# An antibody Fv against a Lysobacter sigma-70 region 4 protein

We start with an antibody Fv resting against a mostly helical face of its target, an RNA polymerase sigma factor 70 region 4 type 2 domain-containing protein from Lysobacter. Every structure and binding outcome here is computed, not measured.

The target: MDADFPLPFDKRLPTPAERVWAEFLSVLDALPPTARAAFMLHDVFGATLEDVSNVLGQPPAACREQLAMARRCAHEHARRLASPTRPS

The starting Fv: VH: QVQLVQSGAEVKKPGSSVKVSCKASGGIFSAMALSWVRQAPGQGLEWMGGIIPMLGLINYAQKFQGRVTITADESTSTAYMELSSLRSEDTAVYYCARVGYGKGGAFDIWGQGTMVTVSS VL: DIQMTQSPSTLSASVGDRVTITCRASRDISNRLAWYQQKPGKAPKLLIYLADRLQSGVPSRFSGSGSGTEFTLTISSLQPDDFATYYCQQTGLFSSYTFGGGTKVEIK

Modelled complex:
């Protein structure tokens, strides 16, 4: 669901889908904090763009651009993981 | 898959504090949005505040501002809620709950609840 | 803060009845509304999110509708398992959540 790594104290191994999700979240760590926050607030937790703009102190247009960047990264990462390739 | 397990019931005297824990298993704890909701006996649900560890975002309901402190320990995947200056009116079940992904802010996973009784 | 007014506060019904519960927001909340069921001694259980979307594992006799300021939860044919208290919830920013006062559905 939303974990790719077993937590050190977690009793179970993550599913393949949980691995994809956790790797996606870690890729978001490489983004500027504002883009990561905009994506998490809006796309993951469901805040409106106006709410995101208010919480982050950024104009709606800037939030939209940051969402687009984060979404592009997320989709590219998801496509790579869905490809039938072997991990090296 | 994600489960939220809370600490046990507590009996407290007026004027003291209580700290309730909520341990998450499964999922990526830092990416969770966790909230605290309380319910007095025979009454409705009342949001107290929430935390999103990855974003460093902590917020409190205005009613509890100044009395509630919410924290998270990522190394143990545990969130905490501390309520100070307890009064008999604070007798309630305290729940932790997770905001669901893609669910518009709805709480899709709840802890079992922690009864806190405040009595002389 | 957004005020959520839920009605009725108590509702008596029989198995097989169509039950409708309403929730009104003090201002436009778009579709940012959830419905929960709670039985005594148990945590709330999510039924409906985003006003009209059914949570996984919830029977199809439950449905939600509305947007803006007026919302309804409908149980098309009440079953014995459905006698419980129901709450609506508004979400704003991740800095505030407001619940309705609840509707207790009792056996008639």
């Amino acid at each position: 669901m939303d974990a790719d790594f077993p937590l050190p104290f977690d009793k179970r191994l993550p599913t393949p889908a949980e691995r994809v999700w956790a790797e996606f979240l870690s890729v978001l760590d490489a983004l500027p904090p504002t883009a990561r926050a905009a994506f998490m607030l809006h796309d993951v937790f469901g805040a409106t763009l106006e709410d995101v703009s208010n919480v982050l102190g950024q104009p709606p247009a800037a939030c939209r651009e940051q969402l687009a960047m984060a979404r592009r990264c997320a989709h590219e990462h998801a496509r790579r993981l869905a490809s039938p390739t072997r991990p090296s | 898959q994600v489960q939220l397990v809370q600490s046990g019931a507590e009996v407290k005297k007026p004027g003291s504090s209580v700290k309730v824990s909520c341990k998450a298993s499964g999922g990526i704890f830092s990416a969770m949005a966790l909230s605290w909701v309380r319910q007095a006996p025979g009454q409705g649900l009342e949001w107290m505040g929430g935390i999103i560890p990855m974003l460093g975002l902590i917020n409190y309901a205005q009613k509890f501002q100044g009395r509630v402190t919410i924290t998270a320990d990522e190394s143990t995947s545990t969130a905490y809620m501390e309520l100070s200056s307890l009064r008999s009116e604070d007798t309630a079940v305290y729940y932790c709950a997770r905001v669901g992904y893609g669910k518009g802010g709805a709480f899709d996973i709840w802890g079992q609840g922690t009864m806190v009784t405040v009595s002389s | 803060d957004i005020q959520m007014t839920q009605s009725p506060s108590t509702l008596s019904a029989s198995v097989g009845d169509r039950v409708t519960i309403t929730c009104r927001a003090s201002r436009d909340i778009s579709n940012r509304l959830a419905w929960y069921q709670q039985k005594p001694g148990k945590a709330p259980k999510l039924l409906i999110y985003l006003a009209d979307r059914l949570q996984s594992g919830v029977p199809s006799r439950f449905s939600g509708s509305g947007s803006g300021t007026e919302f309804t939860l409908t149980i098309s044919s009440l079953q014995p398992d459905d006698f419980a208290t129901y709450y609506c919830q508004q979400t704003g920013l991740f800095s505030s959540y407001t619940f309705g006062g609840g509707t207790k559905v009792e056996i008639k």

HC and LC mark the binder's heavy and light chains, each numbered sequentially. HC A33, I52, V99 and Y101 gather around target F45, while HC M54, L55 and L57 cover target A37, M40 and L41. CDR-H3 forms backbone hydrogen bonds with target V44 and F45. Each step mutates the best design so far, which we call the parent.

## Step 1: HC S30->R

HC S30, in CDR-H1, has no lasting contact with the target. The binder bearing arginine here is predicted to outperform the parent by far, and replaces it. HC R30 forms a salt bridge with target D29, so the gain probably comes from reaching a charge that serine cannot.

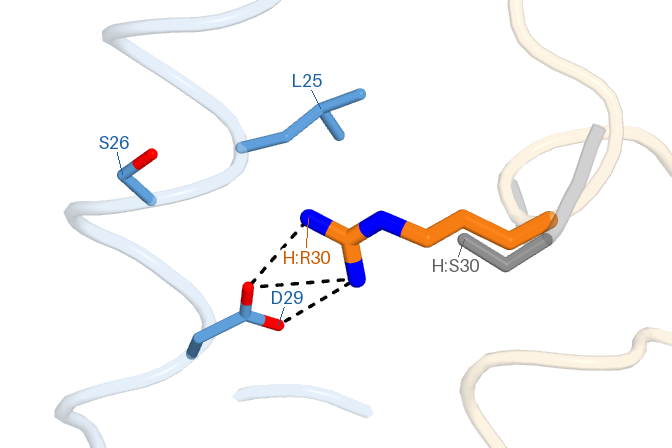
HC S30->R near target L25, S26 and D29, with the old side chain gray, the new one orange and target residues blue. Here and below, any dashes link polar atoms that lie close in one sampled model; some don't hold up in repeat predictions, and the text doesn't count them.

## Step 2: HC I28->N/A31->S

HC I28 lies against target W21, A22 and L25, and HC A31 also meets L25. With these mutations, predicted binding appears diminished, so the parent stays. HC N28 loses target A22, and HC S31 only grazes its surroundings. Thinner cover of this hydrophobic patch may be the cost, though we cannot separate the mutations.

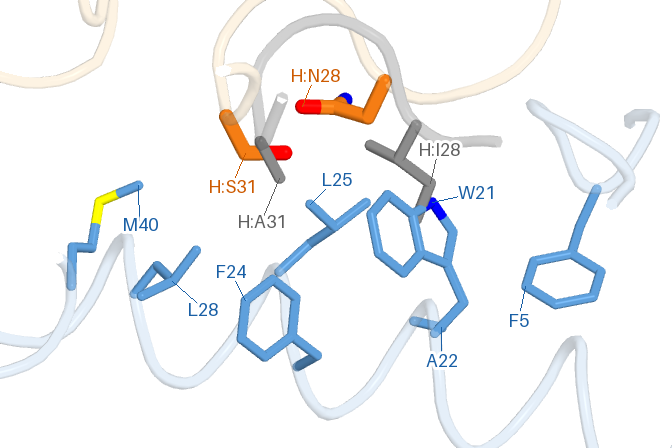
HC I28->N/A31->S beside target W21, A22 and L25.

## Step 3: HC F29->Y/Y101->N

HC F29 has no regular partner, whereas HC Y101, in CDR-H3, touches target A3, W21, V44 and F45. Relative to the parent, this pair makes the modelled interaction much weaker. The pose shifts, HC Y29 remains unengaged, and HC N101 merely brushes the patch. Asparagine may be too short and polar there, but either mutation could contribute.

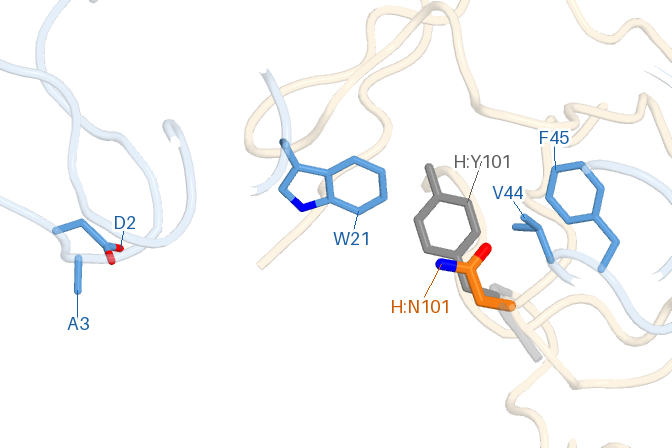
HC Y101->N with target A3, W21, V44 and F45.

## Step 4: LC R32->Y

In CDR-L1, LC R32 hydrogen-bonds to the backbone of target G46 and leans on T48. The tyrosine variant, set against the parent, is a weaker predicted binder. Tyrosine keeps both interactions, so the contacts don't explain the loss.

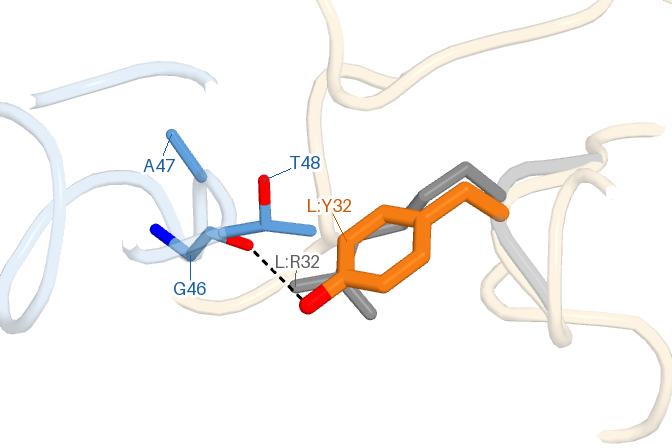
LC R32->Y beside target G46, A47 and T48.

## Step 5: HC A33->I

HC A33, in CDR-H1, sits against target F45. Modelling suggests that with isoleucine the binder loses affinity. HC I33 still meets the ring, but HC L57 loses target V55. Perhaps the branched side chain crowds a space that alanine already fits.

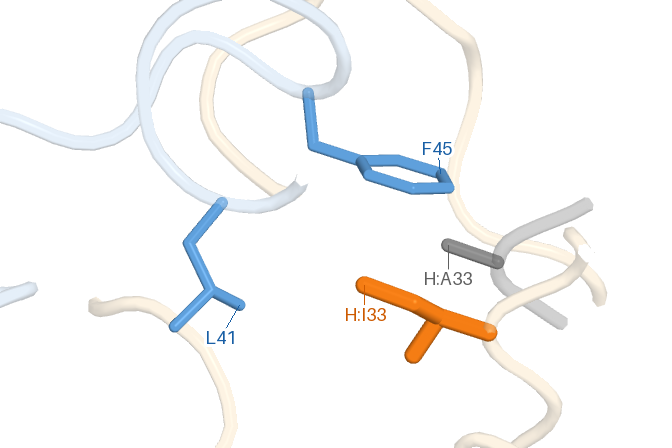
HC A33->I with target L41 and F45.

## Step 6: HC G27->N/F29->D

HC G27 makes a backbone hydrogen bond with target L7, while HC F29 holds nothing steadily. In the prediction, these mutations render the binder far less sticky than the parent. HC N27 now bonds to and rests on target W21, and HC D29 finds no partner. The binder shifts, with HC I28 and M54 leaving target L25 and the methionine meeting target D29. A reshaped CDR-H1 may be uncovering that leucine.

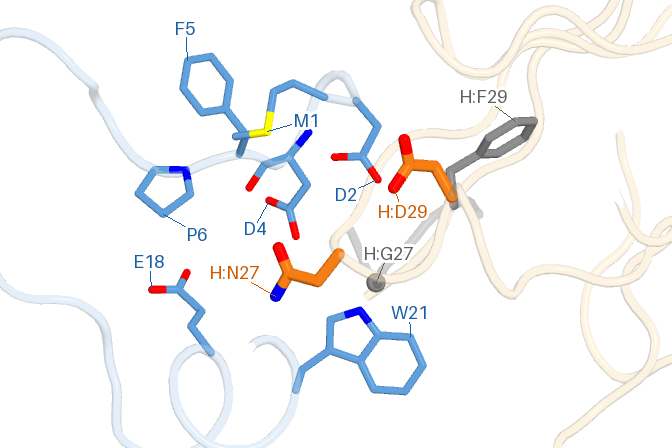
HC G27->N/F29->D with target F5, P6, E18 and W21.

## Step 7: HC F29->Q/R30->F

Here the unengaged HC F29 changes along with HC R30, the salt-bridge partner of target D29. The binder bearing both mutations is predicted to fall far short of the parent. No reliable pose emerges, so we cannot read new contacts. Phenylalanine cannot form the bridge, and glutamine may remove internal support for the loop; either could matter.

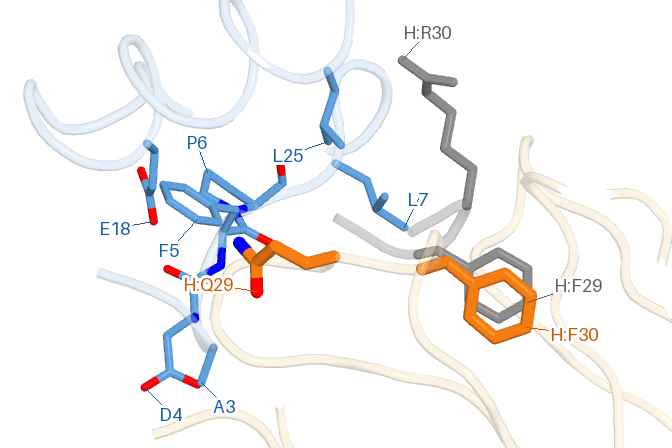
HC F29->Q/R30->F, laid onto the earlier design's pose, near target F5, L7, E18 and L25.

## Step 8: HC A31->S/LC G92->S

HC A31 contacts target L25, and LC G92, in CDR-L3, skims target D51. With both serines present, computed binding appears enhanced, and this becomes the parent. HC S31 keeps target L25 and adds a hydrogen bond to W21. LC S92 only brushes target T48 and D51, and HC G104 loses its backbone bond to target F45.

The new hydrogen bond may help, but neither mutation is isolated. Notice that the same HC serine lacks this bond in step 2, where HC I28 also changes.

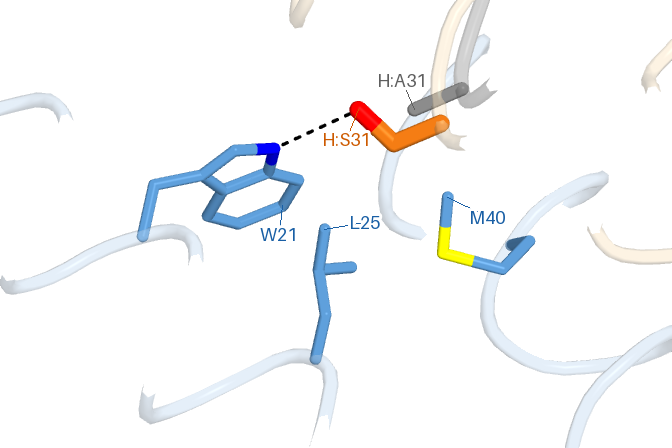
HC A31->S with target W21, L25 and M40.

## Step 9: LC D52->S/F94->P

LC D52, in CDR-L2, has no consistent target contact, and LC F94 lightly touches target D51. Relative to the parent, the pair makes the predicted interaction far weaker. The variant has no dependable pose. Proline might distort CDR-L3 by restricting its backbone, but we have no contacts to establish the cause.

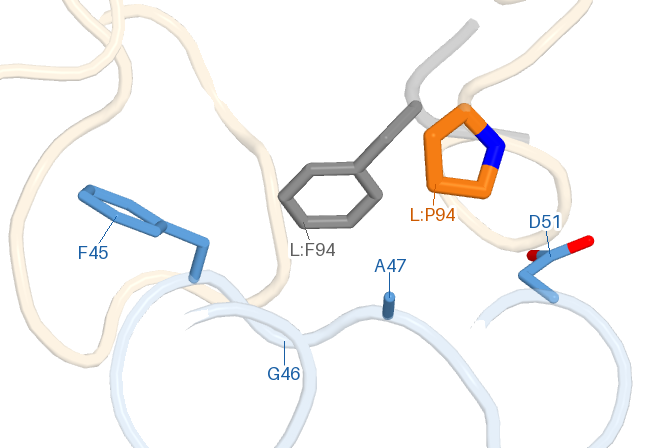
LC F94->P near target F45, G46, A47 and D51.

## Step 10: HC L55->F/LC L93->I

HC L55, in CDR-H2, nestles against target R36, A37 and M40, while LC L93 just reaches target D51. Set against the parent, this variant is expected to be a much weaker binder. HC F55 trades target R36 for L41, and LC I93 makes no lasting contact. Meanwhile HC L57 loses target L41, and HC G105 its backbone bond to target F45. The larger ring may displace its neighbour, although the LC mutation could share the blame.

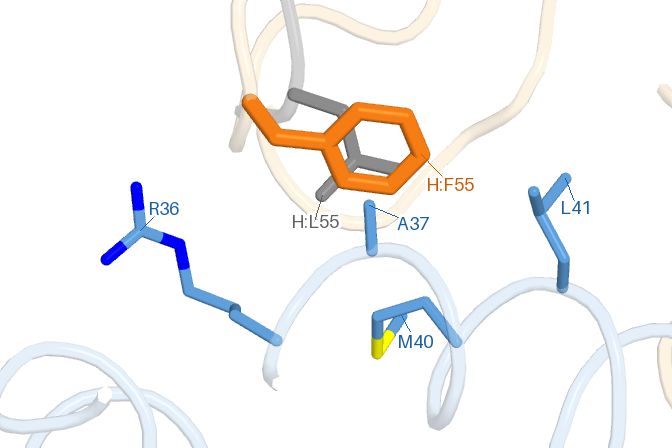
HC L55->F against target R36, A37, M40 and L41.

## Step 11: HC S31->N/Y101->D

HC S31 bonds to target W21 and touches L25; HC Y101 covers target W21, V44 and F45. Modelling suggests that with these mutations the binder loses a great deal of affinity. Its placement becomes uncertain. Burying aspartate's charge against hydrophobic residues would be costly, and asparagine may not fit where serine does, but both explanations are inferences.

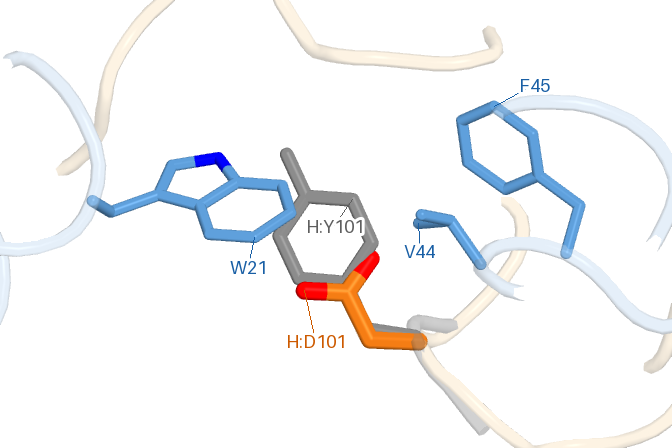
HC Y101->D, laid onto the earlier design's pose, with target W21, V44 and F45.

## Step 12: HC S31->T

Now HC S31, the partner of target W21 and L25, simply gains a methyl group. In the model, threonine renders the binder less sticky than the parent. The bond to target W21 disappears and the pose moves. HC G27 loses target E18 and HC M54 slides from target L25 to L28, although HC G104 regains its bond to target F45. The site seems too tight for a branched side chain.

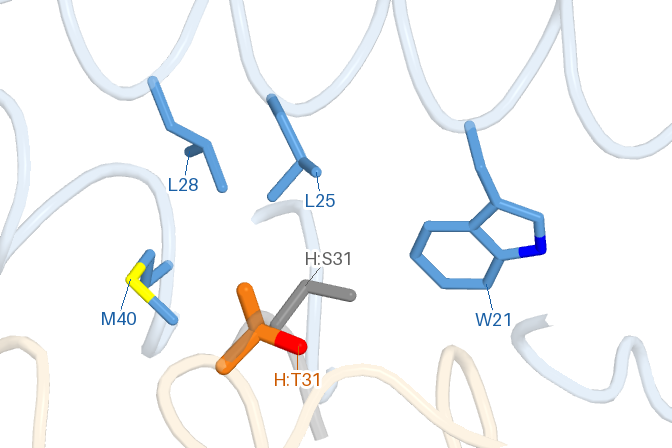
HC S31->T among target W21, L25, L28 and M40.

## Step 13: HC Y101->K/LC S95->K

HC Y101 rests on target W21, V44 and F45, and LC S95 makes only glancing contact with target D51. The binder bearing both lysines is predicted to outperform the parent, and we carry it forward. HC K101 keeps target W21 and V44, while LC K95 bonds to the backbone of target N54 and lies against V55. HC S31 settles onto target W21, and the backbone bond to target F45 passes from HC G105 to G104.

At HC 101, lysine's long hydrocarbon stem plausibly supplies packing that asparagine and aspartate cannot. Still, we cannot say which lysine brings the gain.

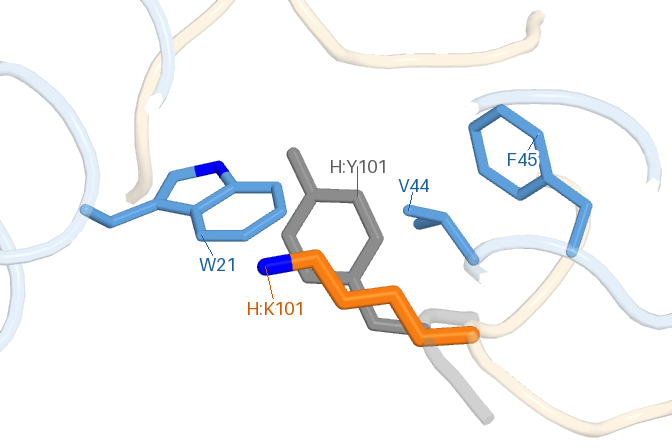
HC Y101->K with target W21, V44 and F45.

## Step 14: HC G27->N

In this parent, the backbone of HC G27 hydrogen-bonds to target E18. With asparagine present, predicted binding appears greatly diminished. HC N27 has no stable partner, and the losses spread: HC I28 leaves target L25, HC G104 loses its bond to target F45, and LC R32 leaves target T48. Glycine may allow a loop shape that asparagine disturbs, which would also fit step 6.

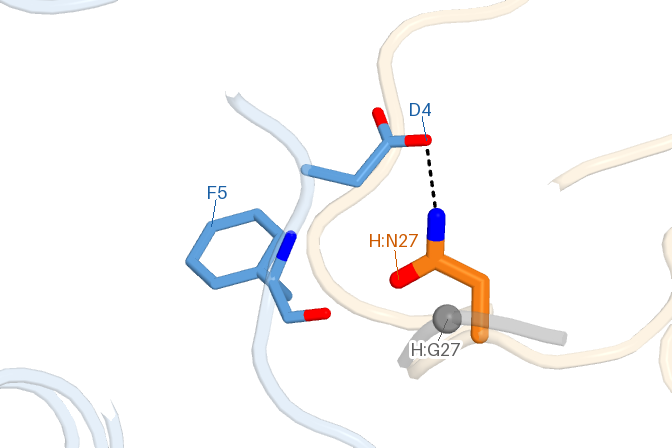
HC G27->N near target D4 and F5, with the old binder laid onto the new pose.

## Step 15: HC M54->N

HC M54, in CDR-H2, fits among target L25, R36 and M40. Relative to the parent, asparagine makes the computed interaction much weaker. HC N54 only skims those residues and target D29. Again HC I28 loses target L25, and HC G104 its bond to target F45. A short amide probably cannot fill the greasy space that flexible methionine occupies.

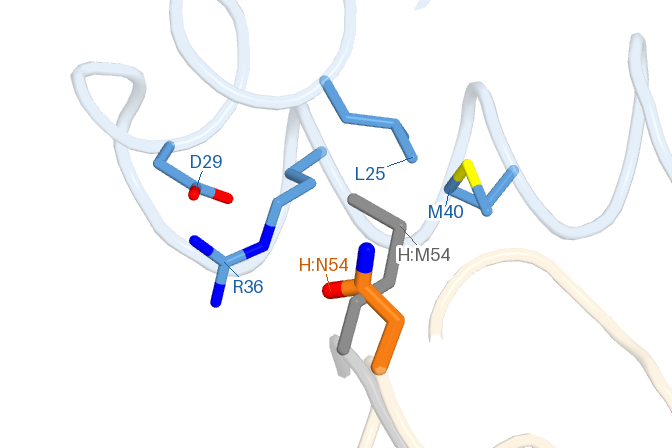
HC M54->N among target L25, D29, R36 and M40.

## Step 16: HC G26->V/LC K95->E

HC G26 grazes target R12 and E18, while LC K95 engages target N54 and V55. Set against the parent, this variant is a far weaker predicted binder. HC V26 brushes only target R12, HC G27 loses its bond to target E18, and LC E95 scarcely meets target D51 and N54. Repulsion from that aspartate and strain in CDR-H1 are both plausible.

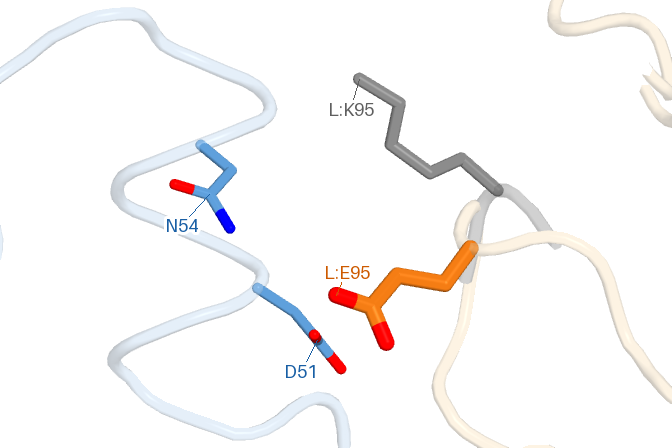
LC K95->E near target D51 and N54, with the old binder laid onto the new pose.

## The final design: HC S30->R/A31->S/Y101->K and LC G92->S/S95->K

The best design overall comes from step 13. Its interface is modelled with confidence, and it is predicted to bind far better than the start.

Its sequence: VH: QVQLVQSGAEVKKPGSSVKVSCKASGGIFRSMALSWVRQAPGQGLEWMGGIIPMLGLINYAQKFQGRVTITADESTSTAYMELSSLRSEDTAVYYCARVGKGKGGAFDIWGQGTMVTVSS VL: DIQMTQSPSTLSASVGDRVTITCRASRDISNRLAWYQQKPGKAPKLLIYLADRLQSGVPSRFSGSGSGTEFTLTISSLQPDDFATYYCQQTSLFKSYTFGGGTKVEIK

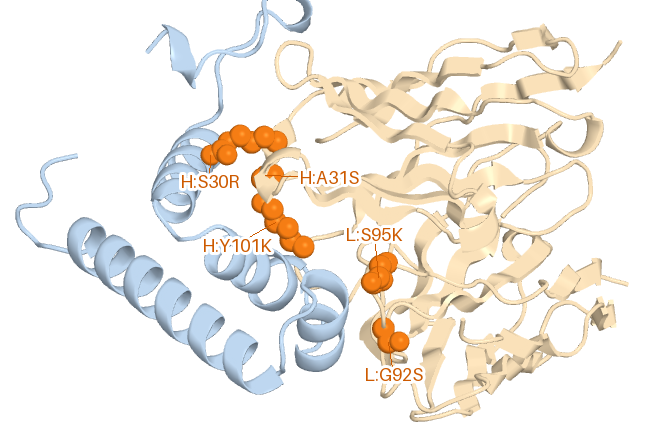
The whole final complex, with the target pale blue, the binder pale orange and side chains that differ from the start as orange spheres.

So what does this target want? The predictions favor a closely fitted hydrophobic centre. HC A33, I52 and V99 and LC F94 surround target F45, HC I28 covers target W21 and L25, and HC M54, L55 and L57 spread over target L25, M40 and L41. HC 101 does best with enough length to lie along target W21 and V44, as tyrosine and lysine do.

Around that centre, they favor well-placed polar groups. The clearest is arginine at HC 30, facing target D29. Serine at HC 31 and lysine at LC 95 also look suitable, though each arrives with another mutation. Arginine is preferred to tyrosine at LC 32, and the backbones of HC G102 and G104 fasten onto target V44 and F45.

Finally, the predictions favor keeping glycine at HC 27 and avoiding branched side chains at HC 31 and 33 or a short polar one at HC 54. Paired mutations argue more tentatively against short polar residues at HC 28 and 101, replacing HC F29, a ring at HC 55, proline at LC 94, and an acid at LC 95 beside target D51.